Nanobody mutations at a replication factor C C-terminal domain

The target was a replication factor C C-terminal domain-containing protein from Peronosporaceae, possibly a single domain of it: MTDGGFQAILRLGQGDMRRILNILQATSMAHDVVDEANVYLCTGNPLPKDVEAITHWLFNESFPVAVRKCAEMQKLKGYATSDILQDVYRYTTELELPPRCRMYLYDELAKLEHRLANGTTEELQLASLVAVFAIAREQMADAVAVSSAA

The starting binder was a nanobody: QVQLVESGGGSVQAGGSLRLSCAASGKTSSLKTMGWFRQAPGKEREGVAALIVRSGSAYYADSVKGRFTVSLDNAKNTVYLQMNSLKPEDTALYYCAAARGLLYRLNLPETYDYWGQGTQVTVSA

Structure prediction before any mutation:
């Protein structure tokens, strides 16, 4: 097992040892080597580059452009909205966001996760994800304008 | 501590090309984002391009998309900015920058921890 494969399994398992072991077992049964590429191939989870692109669009593009780009990526790559949401959430935890923006994002993303778990329409939930970030961006702009911290 | 040293600036005619280099030294393993900014006289510094180190993903300002390419040589800890189809509007002092945090917006210079001294790019008509 490569270091990249180990880190990918830890990332996708998110502290759930049962899930970590299941991913390891499935990948090792399907492939000769457990590396990052084979872990993502085996699990069907969004590639890190795709998550980075989606998150960049969520923070930087206008609402209609971000919706279109995320939907096109999802359709082309076959990503579930729940996986996109989970990985985008994980990416945002690595950012130094203003506290008010961070709290808003965590609360709204949890609400979206709940709605997806109850079988609501994925297309509407993808647009809802984009809308949550559009609102969070306004809170970031307000925090930057008020703060003098470098 | 990380030090960034830019090179490759100079004068070129419109339509020409230049390649900027930024060598990083010191505790480079802590860096997650590397980027390029530019500042023309009398204007605010603006983000040009950025790269996420772990994935190689690159992001560009609209004004340079399709003309500029950012890349990373991990073995040399060096980030490059290939600038093609240069315009007089690209004339500026170009800065390399690096951050210990991940990228979420291109034009946030206050989030970068380390800066180079800058290298001048001049594009004549």
């Amino acid at each position: 097992m490569t270091d990249g494969g180990f880190q990918a399994i830890l990332r996708l398992g998110q502290g759930d040892m049962r899930r970590i072991l299941n991913i390891l077992q499935a990948t090792s049964m399907a492939h000769d080597v457990v590396d990052e590429a084979n872990v993502y191939l085996c699990t069907g989870n969004p590639l890190p580059k795709d998550v980075e692109a989606i998150t960049h669009w969520l923070f930087n593009e206008s609402f209609p452009v971000a919706v279109r780009k995320c939907a096109e990526m999802q359709k082309l790559k076959g990503y579930a909205t729940s996986d996109i949401l989970q990985d985008v959430y994980r990416y945002t935890t690595e950012l130094e966001l203003p506290p008010r923006c961070r709290m808003y994002l965590y609360d709204e993303l949890a609400k979206l996760e709940h709605r997806l778990a109850n079988g609501t329409t994925e297309e509407l939930q993808l647009a809802s994800l984009v809308a949550v970030f559009a609102i969070a961006r306004e809170q970031m702009a307000d925090a930057v304008a008020v703060s003098s911290a470098a | 501590q990380v030090q960034l040293v830019e090179s490759g600036g100079g004068s070129v005619q419109a339509g020409g090309s230049l390649r900027l280099s930024c060598a990083a030294s010191g505790k480079t393993s802590s860096l997650k984002t590397m980027g390029w900014f530019r500042q023309a006289p009398g204007k605010e510094r603006e983000g040009v391009a950025a790269l996420i180190v772990r994935s190689g993903s690159a992001y560009y300002a609209d004004s340079v998309k399709g003309r500029f390419t950012v890349s990373l040589d991990n073995a040399k800890n060096t980030v490059y900015l290939q600038m093609n189809s240069l315009k007089p509007e690209d004339t500026a002092l170009y800065y390399c920058a690096a951050a210990r945090g991940l990228l979420y917006r291109l034009n946030l210079p206050e989030t970068y921890d380390y800066w180079g001294q800058g290298t001048q790019v001049t594009v004549s008509a």

The structures and binding outcomes described here were all computed, not measured. Numbering is sequential along each chain.

The site was mostly helical. The binder's CDR2 faced target E52, H56 and acidic E94, while CDR3 reached N60 and a largely hydrophobic surface comprising F59, Y91, L95, L97 and M140. Each step mutated the best design so far, called the baseline.

Step 1. R54D/Y104R replaced a CDR2 arginine salt-bridged to target E52 and E94, and a CDR3 tyrosine packed against target F59, L95, L97 and M140. Predicted binding dropped sharply, and no reliable pose emerged. An acid facing glutamates and a charge on a hydrophobic surface were both plausible causes.

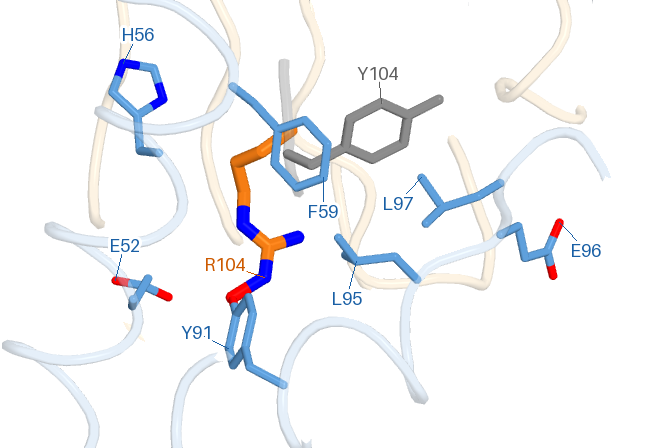
Y104R near target F59, L95 and L97, with the old side chain gray, the new one orange and target residues blue. Dashes in these pictures mark polar contacts in a single prediction; a bond that most other predictions lack is treated as absent in the text.

Step 2. R54Y/L102M changed the same arginine and a CDR3 leucine resting on target Y91 and E94. The modelled binder held the target far less avidly, and its placement was uncertain. Tyrosine cannot form salt bridges, although the more flexible methionine may also have contributed.

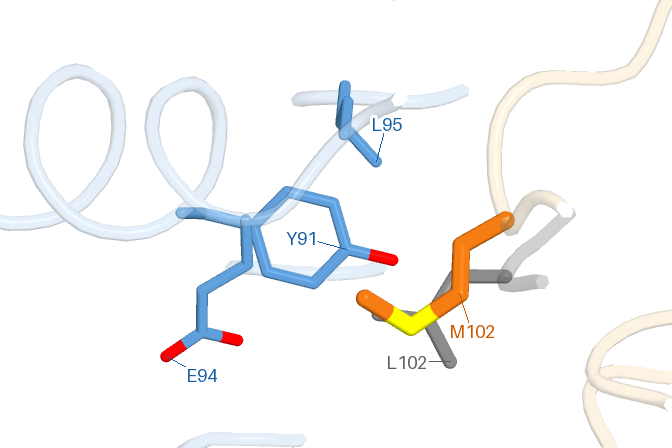
L102M beside target Y91, E94 and L95.

Step 3. G101R/T111L altered two CDR3 residues without steady target contacts. Predicted binding was better than the baseline's, and both mutations were carried forward. Both new side chains packed against target E96, and binder Y104 added contacts with E96 and P98. Binder R101 also formed a salt bridge with E96, which probably helped offset its proximity to target R102.

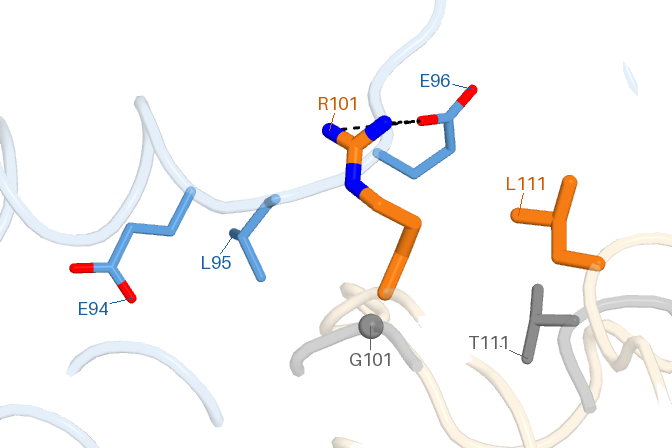
G101R/T111L with target E94, L95 and E96.

Step 4. S55D/R101S removed that arginine and a CDR2 serine hydrogen-bonded to target K49 and E52. In silico, the pair looked like a major downgrade and gave no dependable pose. Serine could not preserve the E96 salt bridge, and aspartate may have been repelled by target E52.

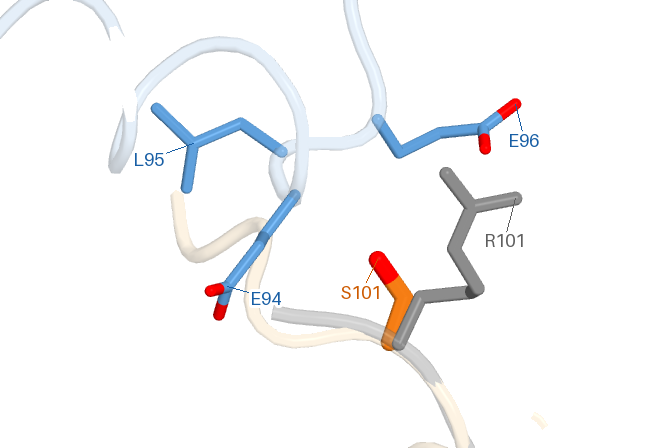
R101S, overlaid on the baseline pose, near target E94, L95 and E96.

Step 5. Y59Q/R105Q affected a CDR2 tyrosine that lay against target H56 and bonded to the E52 backbone, and a CDR3 arginine that bonded to the target F59 backbone near the like-charged R137. The pair was predicted to be strongly unfavorable, with no trustworthy pose. Losing the aromatic packing or either hydrogen bond could have been responsible.

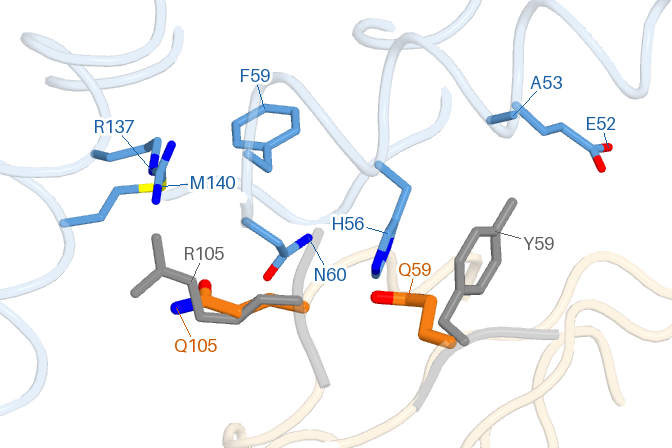
Y59Q/R105Q, overlaid on the baseline pose, near target E52, H56, F59 and R137.

Step 6. Y104T/L106I changed the tyrosine spanning target F59, E96, L97, P98 and M140, and a CDR3 leucine grazing target N60. This sequence was predicted to bind much more loosely and could not be placed reliably. Both new residues branch at the beta carbon, which may have constrained the loop.

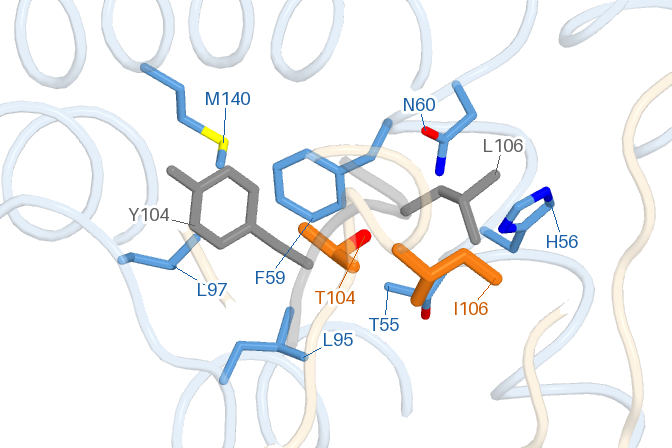
Y104T/L106I among target F59, N60, L97 and M140.

Step 7. Y104F/L111R removed that tyrosine's hydroxyl and the leucine lying against target E96. Predicted binding dropped. Binder F104 kept much of the hydrophobic packing but left E96 and P98, while R111 only brushed target V144. Binder L102 also lost a backbone hydrogen bond with E96, so a weaker hold on that target loop was a likely cause.

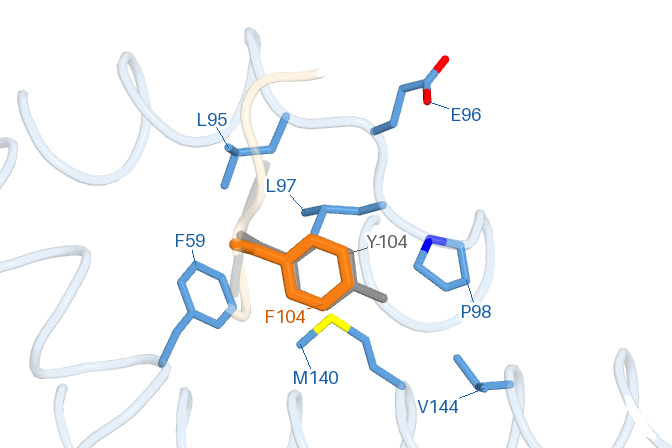
Y104F with target F59, L95, E96, L97 and M140.

Step 8. Y104G/R105Q removed the tyrosine side chain entirely and neutralized the arginine near target R137. The binder was expected to hold the target more avidly, and both mutations joined the baseline. Binder G104 kept the backbone hydrogen bond to target N60, Q105 packed against R137, L106 gained packing and a backbone bond with N60, and E110 reached V144. Some CDR2 contacts were lost, including the salt bridge from binder R54 to target E52. Less repulsion and a more flexible loop may have allowed a better fit. R105Q had also appeared in step 5, so it was no guarantee of improvement.

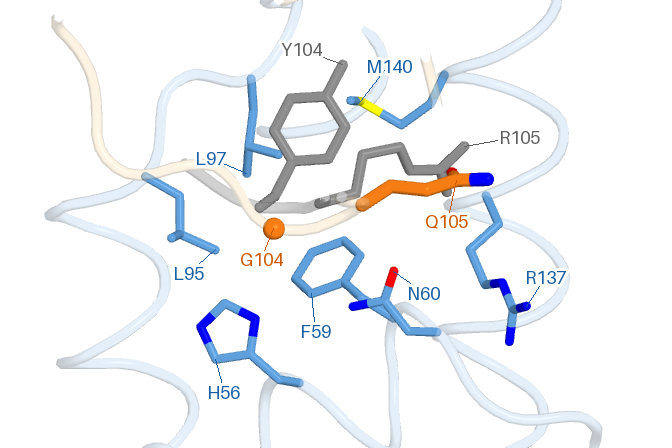
Y104G/R105Q near target F59, N60, R137 and M140.

Step 9. G104N/N107G exchanged the glycine bonded to target N60 and a CDR3 asparagine that lightly touched the same residue. Predicted binding was far worse than the baseline's, without a credible pose. The loop may now have had little room for a side chain at position 104.

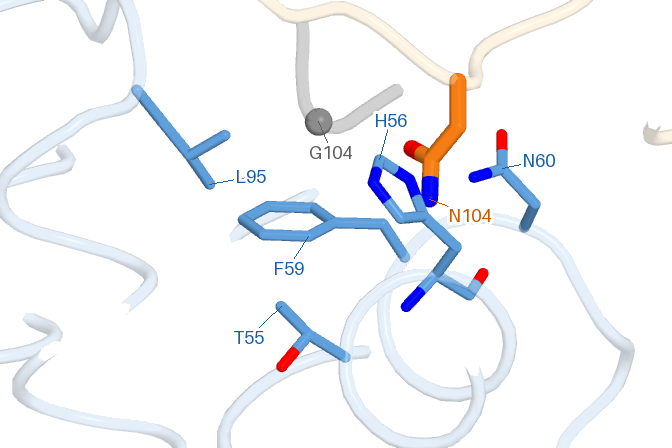
G104N, overlaid on the baseline pose, near target H56, F59 and N60.

Step 10. L102E/G104I altered that glycine and the leucine that packed on target Y91 and L95 and paired backbones with E96. Computationally, this looked like a severe downgrade, and the pose was unresolved. Glutamate probably suited the hydrophobic contacts and nearby acids poorly, while isoleucine may have crowded the loop.

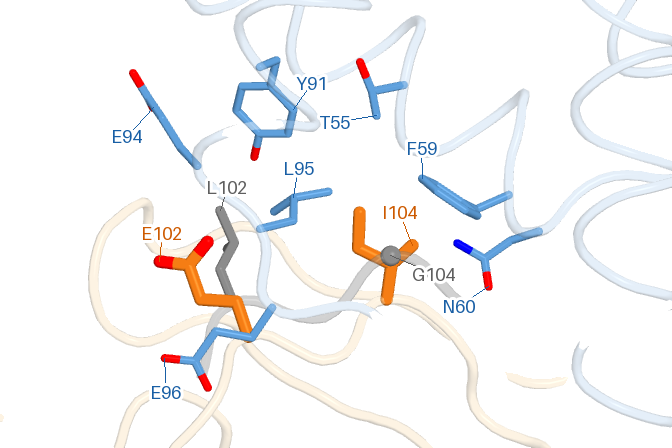
L102E/G104I among target N60, Y91, E94, L95 and E96.

Step 11. R54K/G104S changed the arginine salt-bridged to target E94 and the glycine at target N60. The modelled effect was highly unfavorable, with no reliable placement. Both mutations were conservative, suggesting that arginine's reach and geometry, glycine's backbone freedom, or both were important.

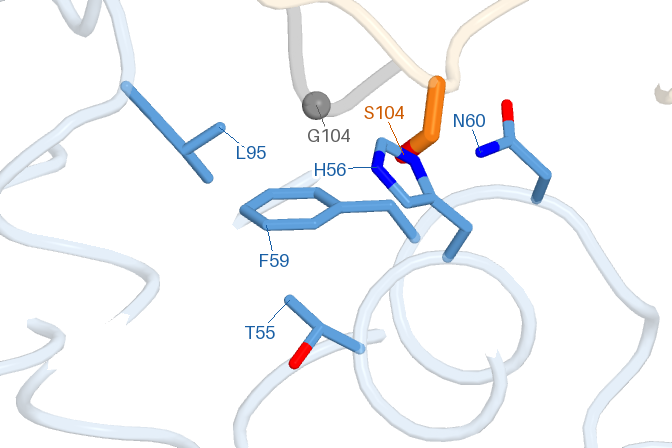
G104S, overlaid on the baseline pose, near target H56, F59 and N60.

Step 12. L108D/L111I replaced two CDR3 leucines packed against target M140, with L111 also touching V144. The resulting sequence was predicted to bind far more loosely and had no convincing pose. A charge against methionine was the likelier problem, but isoleucine's different shape could not be excluded.

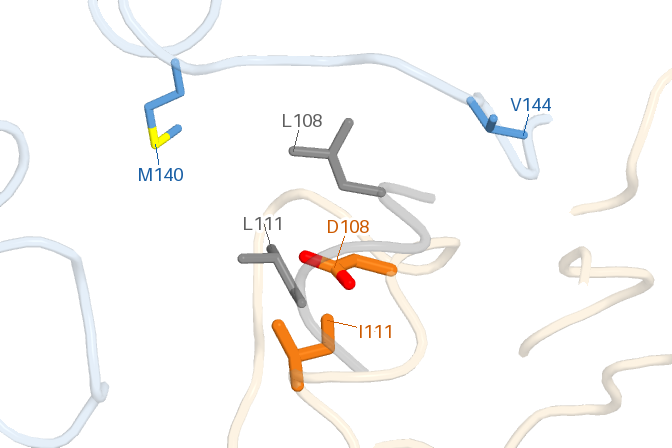
L108D/L111I beside target M140 and V144.

Step 13. T33E/L106W changed a CDR1 threonine with no steady target contact and the leucine lying against target H56 and N60. Predicted binding rose, and both mutations were retained. Binder E33 made no steady contact and W106 only skimmed H56 and N60, so neither explained the gain directly. Elsewhere, binder R101 gained hydrogen bonds to the target T93 and L95 backbones, and I52 regained target E52. Framework K65 lost both a salt bridge to target E61 and a like-charge approach to K69. A small shift in pose may have been responsible.

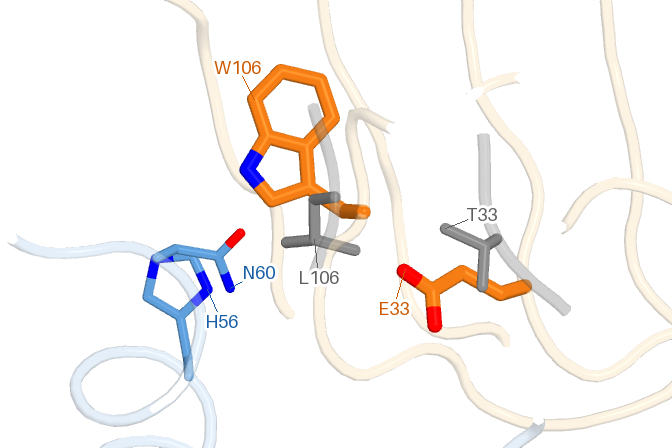
T33E/L106W, with target H56 and N60 drawn.

Step 14. L102P/Q105L replaced the leucine on target Y91 and E94 and a glutamine then only grazing target F59, N60, R137 and M140. The variant was expected to bind much less avidly. Binder L105 packed against F59 and M140, and P102 kept the backbone bond with E96 but lost the leucine's packing. Binder R54's salt bridge and R101's bonds to the target backbone also disappeared, and these losses probably outweighed the new hydrophobic contacts.

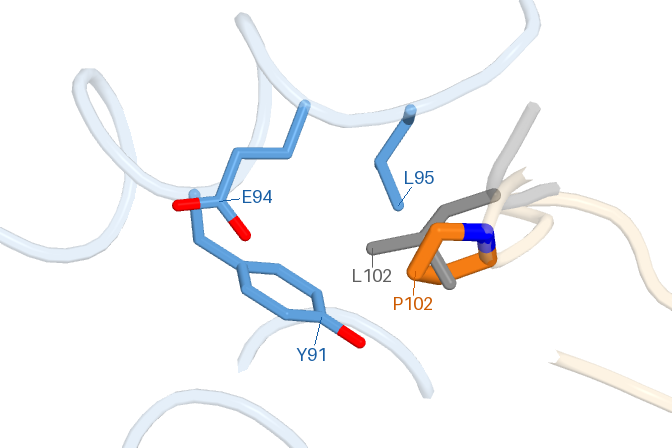
L102P beside target Y91, E94 and L95.

Step 15. R54Y/G104F put aromatic rings in place of the arginine paired with target E94 and the glycine bonded to target N60. Predicted binding fell far below the baseline's, and no dependable pose was found. The salt bridge could no longer form, and the altered loop may have ceased to accommodate a ring at position 104.

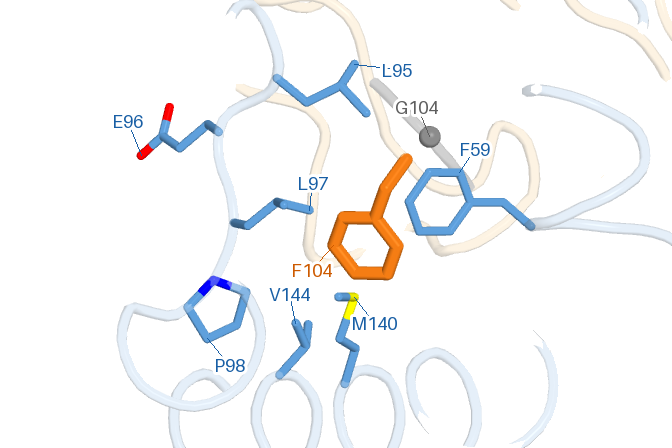
G104F near target F59, L95, L97 and M140.

The best design came from step 13 and carried T33E/G101R/Y104G/R105Q/L106W/T111L. It was predicted to bind far better than the starting nanobody, with moderate confidence in its interface: QVQLVESGGGSVQAGGSLRLSCAASGKTSSLKEMGWFRQAPGKEREGVAALIVRSGSAYYADSVKGRFTVSLDNAKNTVYLQMNSLKPEDTALYYCAAARRLLGQWNLPELYDYWGQGTQVTVSA

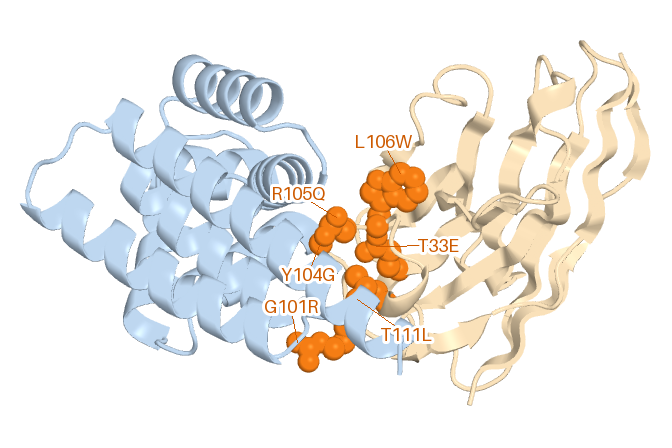
The final complex, with the target pale blue, the binder pale orange and side chains differing from the start as orange spheres.

The predictions favored a binder that gripped target residues 93 to 96 with two arginines: R54 at E94, and R101 at E96 and the neighboring backbone. Binder L102 supplied hydrophobic packing on target Y91 and a backbone bond with E96. In CDR2, small hydroxyl side chains at S55 and S57 bonded to target E52, I52 packed against it, and aromatic Y59 covered H56. In CDR3, glycine at 104, alongside neutral Q105, held target N60 through its backbone, and E110 touched V144. Leucines at 108 and 111 also appeared worth keeping.

The predictions argued against acids at binder positions 54, 55, 102 and 108, replacing either of the two arginines or L102, and restoring a side chain at 104 once glycine was in place. Because every step changed two residues, these preferences remained inferences from pairs.